The target was an antibiotic biosynthesis monooxygenase from Oceanospirillales, or possibly one domain of it: MYVVIFTANIKELDQHYISLADTLRQRAIEIYGCTEFISTSQSKREVALSYWPSLESIKRWKADELHLEAQELGKLSWYRGYRVQVCEVLHSYSD

The starting binder was a nanobody, numbered here sequentially along its chain: EVQLVESGGGVVQPGGSLRLSCVASRISKSLYMLAWYRQTPGNQRDWLATILRGGYELYADSVKGRFTVSRDNAKNTVYLQMNSLRPEDTALYYCRDFKNGYWGQGTLVTVSS

This is the structural model for those sequences.
Amino acid sequence: MYVVIFTANIKELDQHYISLADTLRQRAIEIYGCTEFISTSQSKREVALSYWPSLESIKRWKADELHLEAQELGKLSWYRGYRVQVCEVLHSYSD
Amino acid sequence: EVQLVESGGGVVQPGGSLRLSCVASRISKSLYMLAWYRQTPGNQRDWLATILRGGYELYADSVKGRFTVSRDNAKNTVYLQMNSLRPEDTALYYCRDFKNGYWGQGTLVTVSS
Repeated sequence: MYVVIFTANIKELDQHYISLADTLRQRAIEIYGCTEFISTSQSKREVALSYWPSLESIKRWKADELHLEAQELGKLSWYRGYRVQVCEVLHSYSD
Repeated sequence: EVQLVESGGGVVQPGGSLRLSCVASRISKSLYMLAWYRQTPGNQRDWLATILRGGYELYADSVKGRFTVSRDNAKNTVYLQMNSLRPEDTALYYCRDFKNGYWGQGTLVTVSS
């Protein structure tokens, strides 16, 4: 199990961003095997977590043309800066 | 420098239709990332629709199902087909080149009986 952690410093977010982000979330889950996608914002900082069964599924997602175009729009319009971390989940438990 | 020219605005009755055009006066690598906005006096510009490089279309909730964005790459033109127009659609309509941040001059749409 892998988690991709996206952290971004926000310039401005609008309905355009929300529409595109929702489209990407659905695409990651429905086409690329993302098992869970969670995002939250506080002040001008956004954090998105996505969970993946394999590094191969993450690689396929990173190469998606809509995802690549959305990243370009994000850099131009919505983000001041961002960071991506790919992590392996060593332990997990829930109630 | 890219110049964007909107056209097709006018006066129409409620329930009517209009087709707006946005023509790039110079060829631009960013033509594929164009969007439509509108503005009423004293308000911010509202995003309406975007057409992306791969042909993906995005719509604001206020116009979904009534407006359609499309592109003709041979003519360097993006269209906005507006159907079932309402008085609240009265505004100045702009196109925007996202990559370079350019705006057109706007075309006025008036919906009144």

The site was mostly helical, with target residues from Gln15 to Arg27 forming one side and Glu65 to Leu76 the other. It combined the nonpolar Leu20, Leu66 and Leu73 with His16 and the acidic Glu65, Glu69 and Glu72. Each design was built on the baseline, the best sequence up to that point. Every structure and every gain, loss or tie below was computed, not measured.

## Design 1

Isoleucine in place of Leu31, glycine in place of Arg53, leucine in place of Phe98 and tyrosine in place of Asn100 were together predicted to enhance affinity. Gly53 kept the backbone hydrogen bond to target Glu69, Leu98 touched target Leu73 but not His16, and positions 31 and 100 made no lasting contact. The binder's Tyr32 gained a hydrogen bond to Glu69 and its Lys99 a salt bridge to target Glu72, perhaps outweighing hydrogen bonds lost by its Tyr56 and Asp61. All four substitutions entered the baseline.

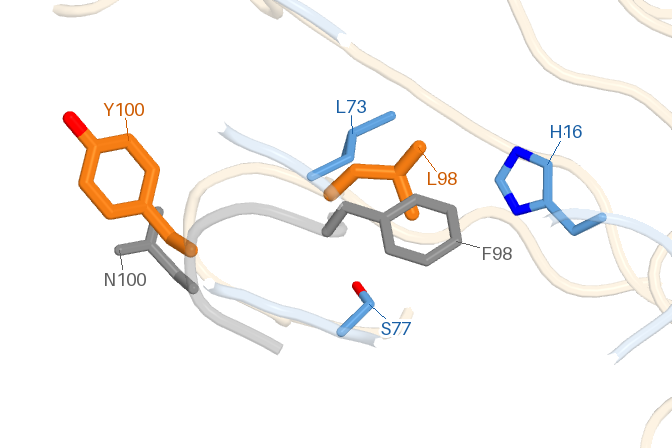
Leucine in place of Phe98 and tyrosine in place of Asn100, with target His16 and Leu73 (old side chains gray, new ones orange, target residues blue). In every panel, a dashed line is a polar contact in that particular model; the discussion ignores those that don't recur across predictions.

## Design 2

With arginine in place of Tyr32 and tryptophan in place of Leu98, predicted binding was weaker than the baseline's. Arg32 only grazed target Glu69, losing tyrosine's hydrogen bond. Trp98 reached beyond target Leu73 to His16 and Ser77, but broader contact brought no net benefit.

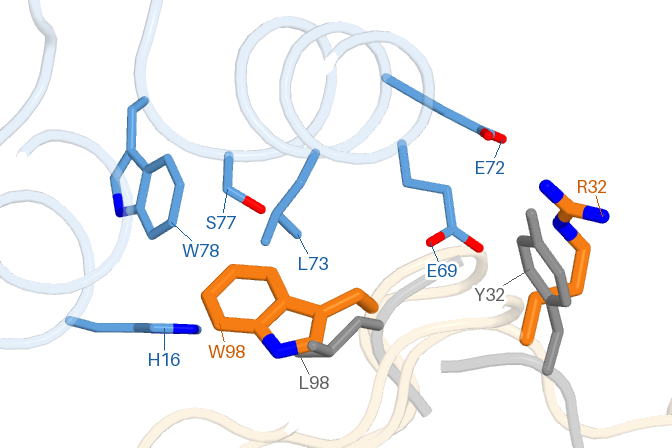
Arginine in place of Tyr32 and tryptophan in place of Leu98, with target His16, Glu69 and Leu73.

## Design 3

In terms of predicted binding, serine in place of Tyr32 with glutamate in place of Gly53 was neither a gain nor a loss. Ser32 lost the hydrogen bond to target Glu69, while Glu53 kept its backbone bond but brought a like charge close. The contacts did not explain why this was tolerated. The baseline stood.

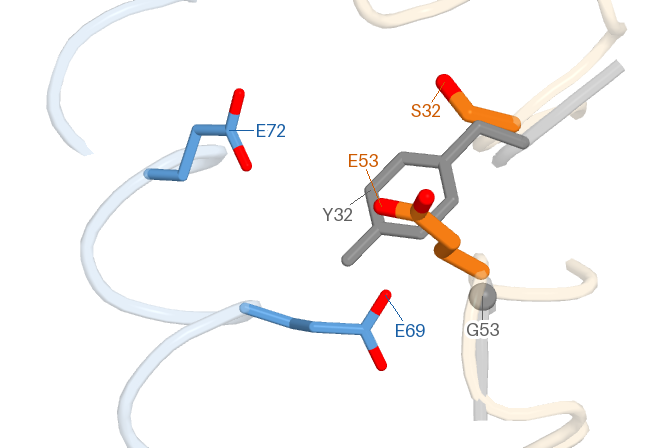
Serine in place of Tyr32 and glutamate in place of Gly53, with target Glu69 and Glu72.

## Design 4

Tyrosine in place of both Leu52 and Leu58 was predicted to reduce affinity sharply. The leucines had rested against target Glu69 and Leu20, respectively, and the new binder could not be placed reliably. Two added rings may have been too much bulk together.

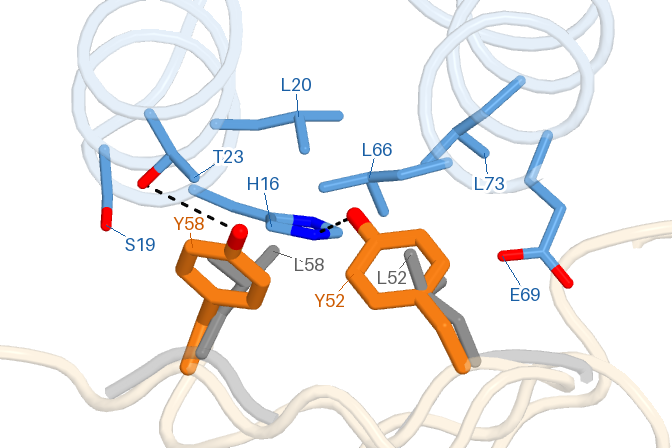
Tyrosine in place of Leu52 and Leu58, with target Leu20, Leu66 and Glu69.

## Design 5

The variant with valine in place of Leu52 and tryptophan in place of Leu98 was expected to bind far more weakly than the baseline. No dependable complex emerged. Valine may have been too short to reach target Glu69, or tryptophan too large beside Leu73.

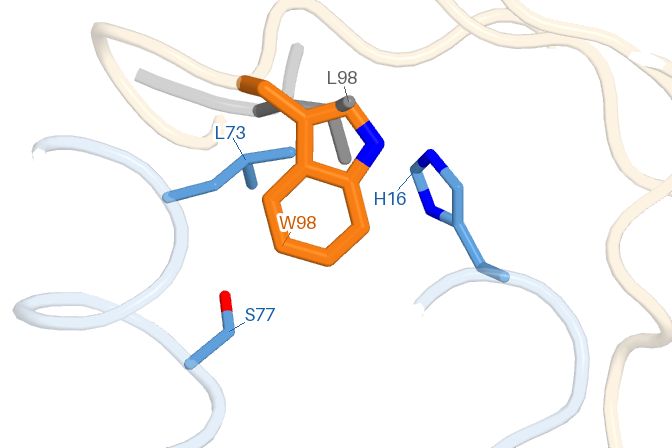
Tryptophan in place of Leu98, with target His16, Leu73 and Ser77.

## Design 6

Isoleucine in place of Ser28, arginine in place of both Gly53 and Gly54, and leucine in place of Lys99 made a large step backward in predicted binding. The binder's position became uncertain. Both glycines had hydrogen-bonded through their backbones to target Glu69, and leucine could not reproduce Lys99's salt bridge to Glu72.

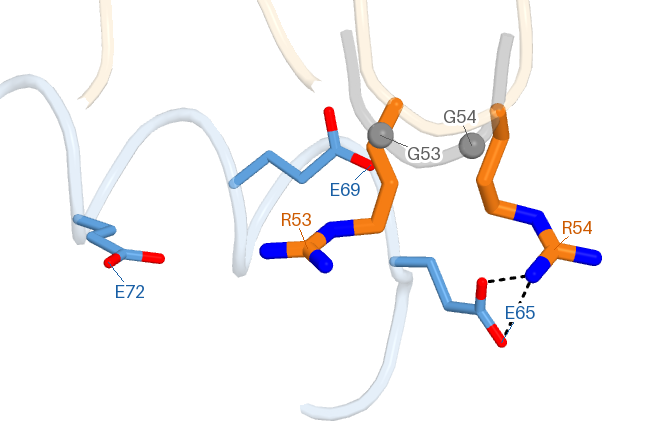
Arginine in place of Gly53 and Gly54, with target Glu65, Glu69 and Glu72.

## Design 7

Isoleucine in place of Met33, tyrosine in place of Gly53, valine in place of Leu58 and tryptophan in place of Leu98 greatly lowered computed affinity. Side chains that had met target Leu20, Glu72 and Leu73 all changed shape at once, and without a credible complex no single cause could be identified.

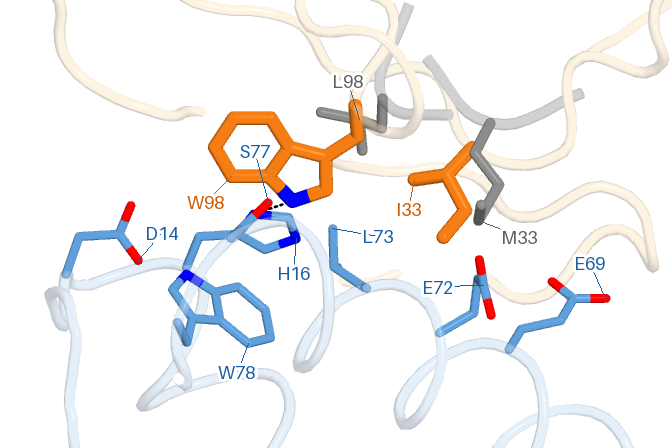
Isoleucine in place of Met33 and tryptophan in place of Leu98, with target His16, Glu72 and Leu73.

## Design 8

With leucine in place of both Gly53 and Tyr59, modelled binding was weaker than the baseline's. Position 53 kept its backbone bond to target Glu69, and position 59 still only brushed target Ser19. The binder's Leu52 gained contact with target Leu66, but its Tyr32 and Gly54 lost their hydrogen bonds to Glu69, suggesting an indirect disturbance of the loops.

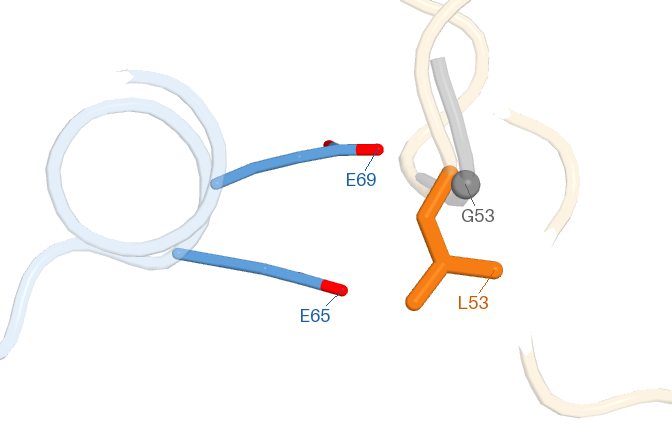
Leucine in place of Gly53, with target Glu65 and Glu69.

## Design 9

For predicted binding, glutamate in place of Leu58 with glycine in place of Tyr59 was a major setback. No trustworthy arrangement was found. A charge would be a poor partner for target Leu20, which Leu58 had covered, and glycine may have loosened the supporting backbone.

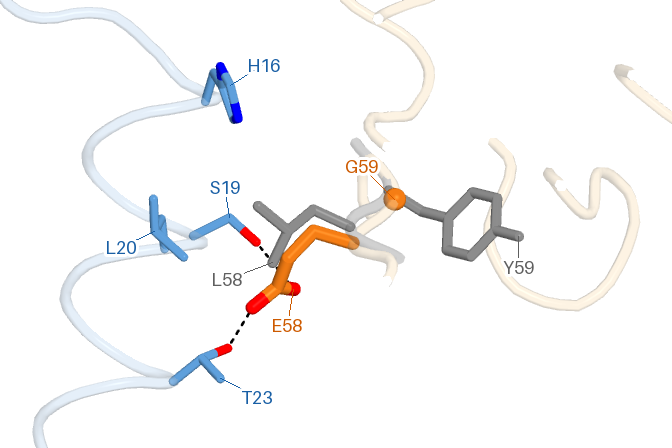
Glutamate in place of Leu58 and glycine in place of Tyr59, with target Ser19 and Leu20.

## Design 10

Arginine in place of Tyr32 and methionine in place of Leu58 were predicted to enhance affinity. Unlike in design 2, Arg32 formed a salt bridge with target Glu69. Flexible Met58 spread from target Leu20 to His16 and Ser19, while the binder's Trp47 and Tyr56 gained hydrogen bonds to target His16 and Thr23, respectively. The pair was carried forward, though neither could be credited alone.

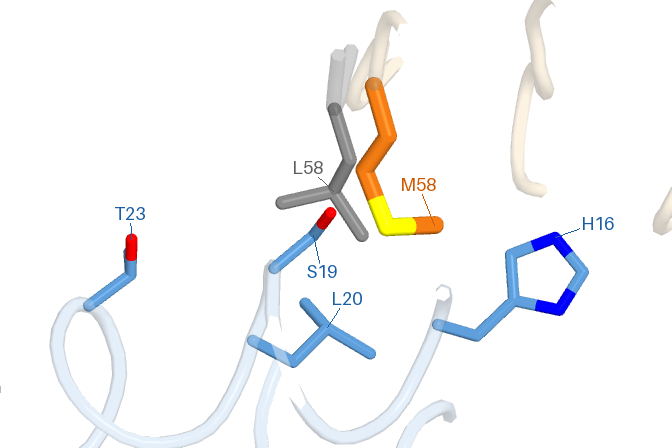
Methionine in place of Leu58, with target His16, Ser19 and Leu20.

## Design 11

The variant with isoleucine in place of Leu34 and arginine in place of Gly54 had far weaker predicted binding than the baseline. Position 34 stayed out of contact. Arg54 kept the backbone bond to target Glu69 and added a salt bridge to Glu65, but the binder's Trp47 and Tyr56 lost their new hydrogen bonds. An attractive charge pair may have come at the expense of overall fit.

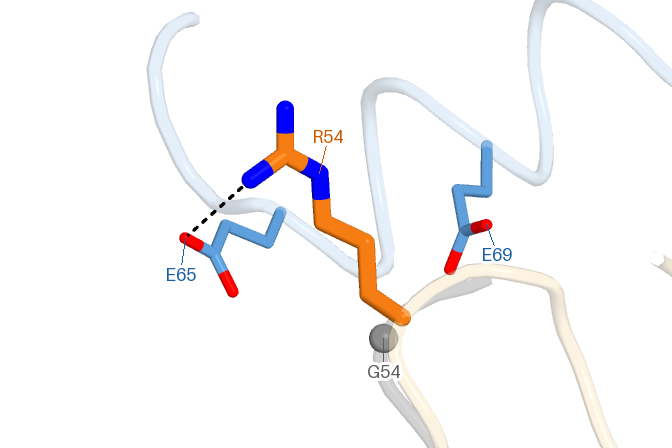
Arginine in place of Gly54, with target Glu65 and Glu69.

## Design 12

In terms of computed binding, asparagine in place of Gly54 with glycine in place of Tyr56 was a large step backward. The complex could not be modelled with confidence. Removing the ring that had lain across target Leu20, Thr23 and Leu66 was one plausible cause, and replacing the flexible Gly54 was another.

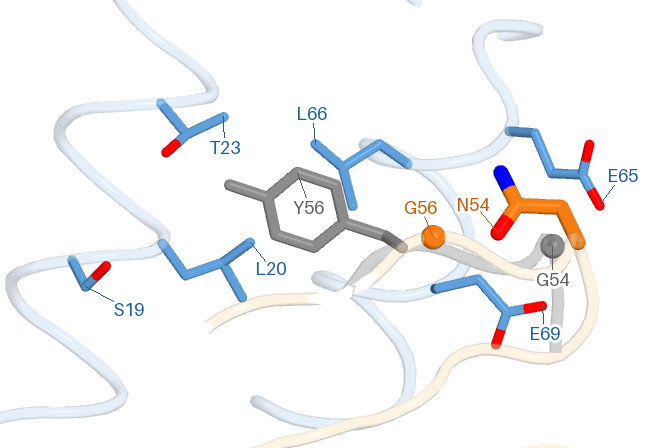
Asparagine in place of Gly54 and glycine in place of Tyr56, with target Leu20, Thr23 and Leu66.

## Design 13

Tyrosine in place of Leu52 and leucine in place of Met58 raised predicted affinity. Leu52 had touched only target Glu69, whereas Tyr52 also covered Leu20 and Leu66 and hydrogen-bonded to His16. Leu58 gave up His16 but kept target Ser19 and Leu20. The binder's Arg32 added a salt bridge to target Glu65, although its Trp47 and Tyr56 lost hydrogen bonds. Tyr52 had fared badly in design 4, so it may have needed a smaller neighbor at 58, or Arg32. This became the baseline.

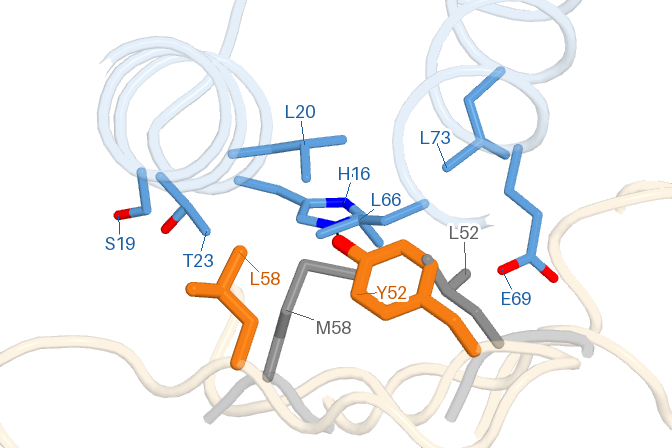
Tyrosine in place of Leu52 and leucine in place of Met58, with target His16, Leu20, Leu66 and Glu69.

## Design 14

With tryptophan in place of Tyr52, phenylalanine in place of Gly53, alanine in place of Tyr56 and glycine in place of Leu98, expected binding fell far below the baseline's. Trp52 lost target His16 and Leu20, Phe53 lost the backbone bond to Glu69, Ala56 lost Thr23, and Gly98 hardly reached Leu73. The binder's Lys99 salt bridge also disappeared, so the damage appeared widespread.

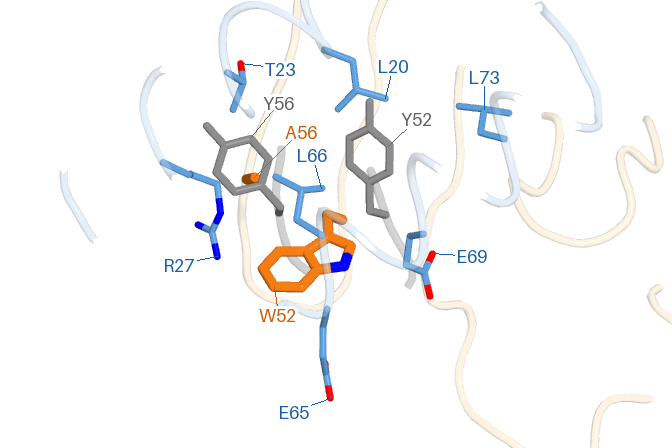
Tryptophan in place of Tyr52 and alanine in place of Tyr56, with target Leu20, Thr23 and Leu66.

## Design 15

Glycine in place of Arg32, histidine in place of Tyr56, aspartate in place of Leu58 and leucine in place of Lys99 were a severe setback for predicted binding. His56 retained tyrosine's contacts, and Asp58 hydrogen-bonded to target Ser19 and the Leu20 backbone. That probably could not repay the loss of nonpolar contact with Leu20 and of the salt bridges to target Glu65, Glu69 and Glu72.

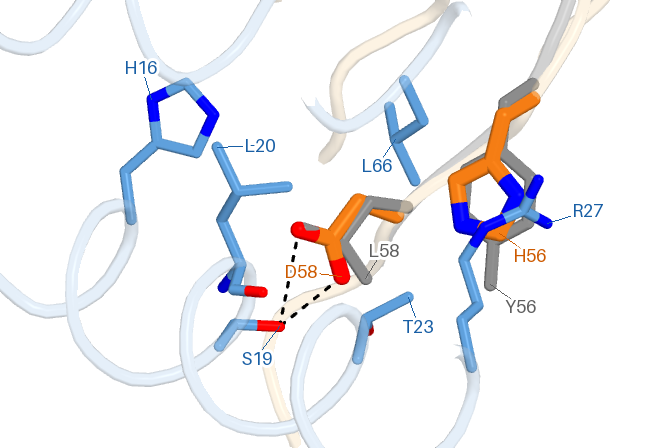
Histidine in place of Tyr56 and aspartate in place of Leu58, with target Ser19, Leu20, Thr23 and Leu66.

## Design 16

Lysine in place of both Arg32 and Tyr52, alanine in place of Gly54 and phenylalanine in place of Tyr56 strongly reduced modelled affinity. Lys32 and Ala54 made no lasting contact, while Phe56 kept tyrosine's partners. Lys52 took over the salt bridges to target Glu65 and Glu69 but abandoned His16 and Leu20. The binder shifted, and its Met33 left target Glu72 and Leu73, suggesting that charge pairing alone could not hold the fit.

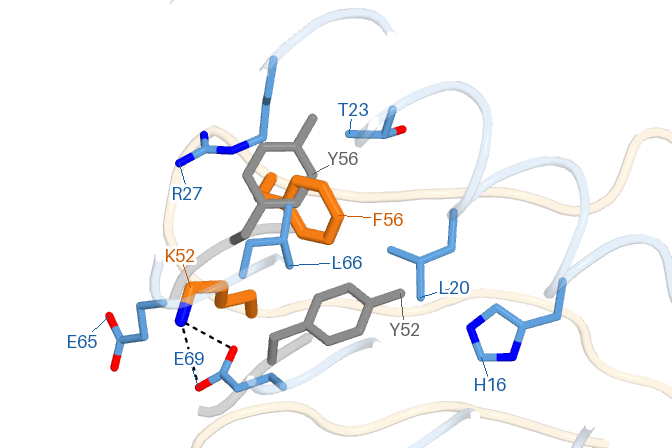
Lysine in place of Tyr52 and phenylalanine in place of Tyr56, with target His16, Leu20, Glu65 and Glu69.

## Design 17

The variant with leucine in place of Tyr52, isoleucine in place of Leu58, methionine in place of Leu98 and tyrosine in place of Lys99 was predicted to bind far more weakly than the baseline. Ile58 and Met98 preserved their predecessors' contacts, so the cost more likely lay elsewhere. Leu52 lost target His16 and Leu20, Tyr99 lay against Glu72 and Leu76 without a salt bridge, and the binder's Arg32 released target Glu65.

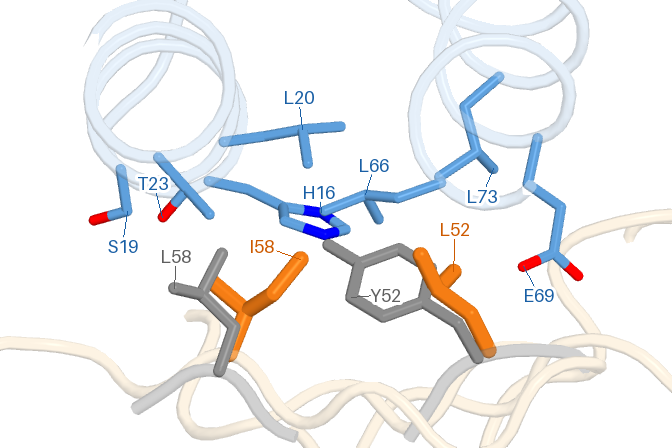
Leucine in place of Tyr52 and isoleucine in place of Leu58, with target His16, Leu20 and Leu66.

## The final design

Design 13 was the best overall, with a confidently modelled interface and far better predicted binding than the start. It carried Ile31, Arg32, Tyr52, Gly53, Leu98 and Tyr100: EVQLVESGGGVVQPGGSLRLSCVASRISKSIRMLAWYRQTPGNQRDWLATIYGGGYELYADSVKGRFTVSRDNAKNTVYLQMNSLRPEDTALYYCRDLKYGYWGQGTLVTVSS

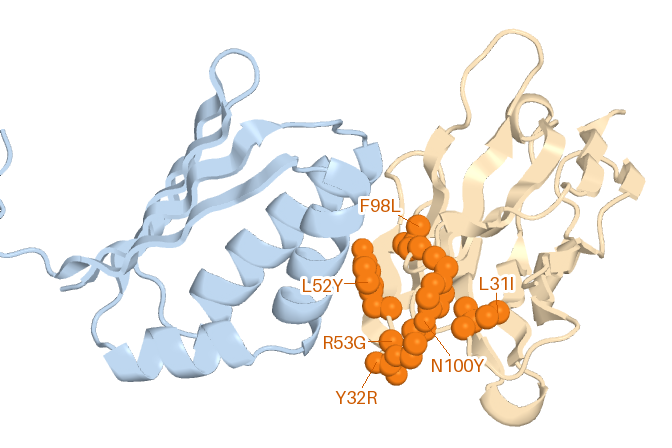
The final complex, with the target pale blue, the binder pale orange and side chains that differ from the start as orange spheres.

## What this target wanted

The predictions favored positive side chains facing the acidic patch, with binder Arg32 pairing with target Glu65 and Glu69, and binder Lys99 with Glu72. They favored tyrosine at 52, whose ring could cover target Leu20 and Leu66 while its hydroxyl could bond to His16. Around it lay an aromatic ring at 56 against target Thr23 and Leu66, leucine at 58 against Leu20, and Met33 and Leu98 against Leu73. The binder's Trp47 and Thr50 held target His16, and its Gly53 offered a backbone hydrogen bond to Glu69.

The predictions disfavored designs that replaced Gly54 or Lys99, removed the ring at 56, put an acid or a ring at 58, or put tryptophan at 98. Because substitutions always came in groups, these preferences were inferences. Added salt bridges were not enough when the surrounding fit was lost.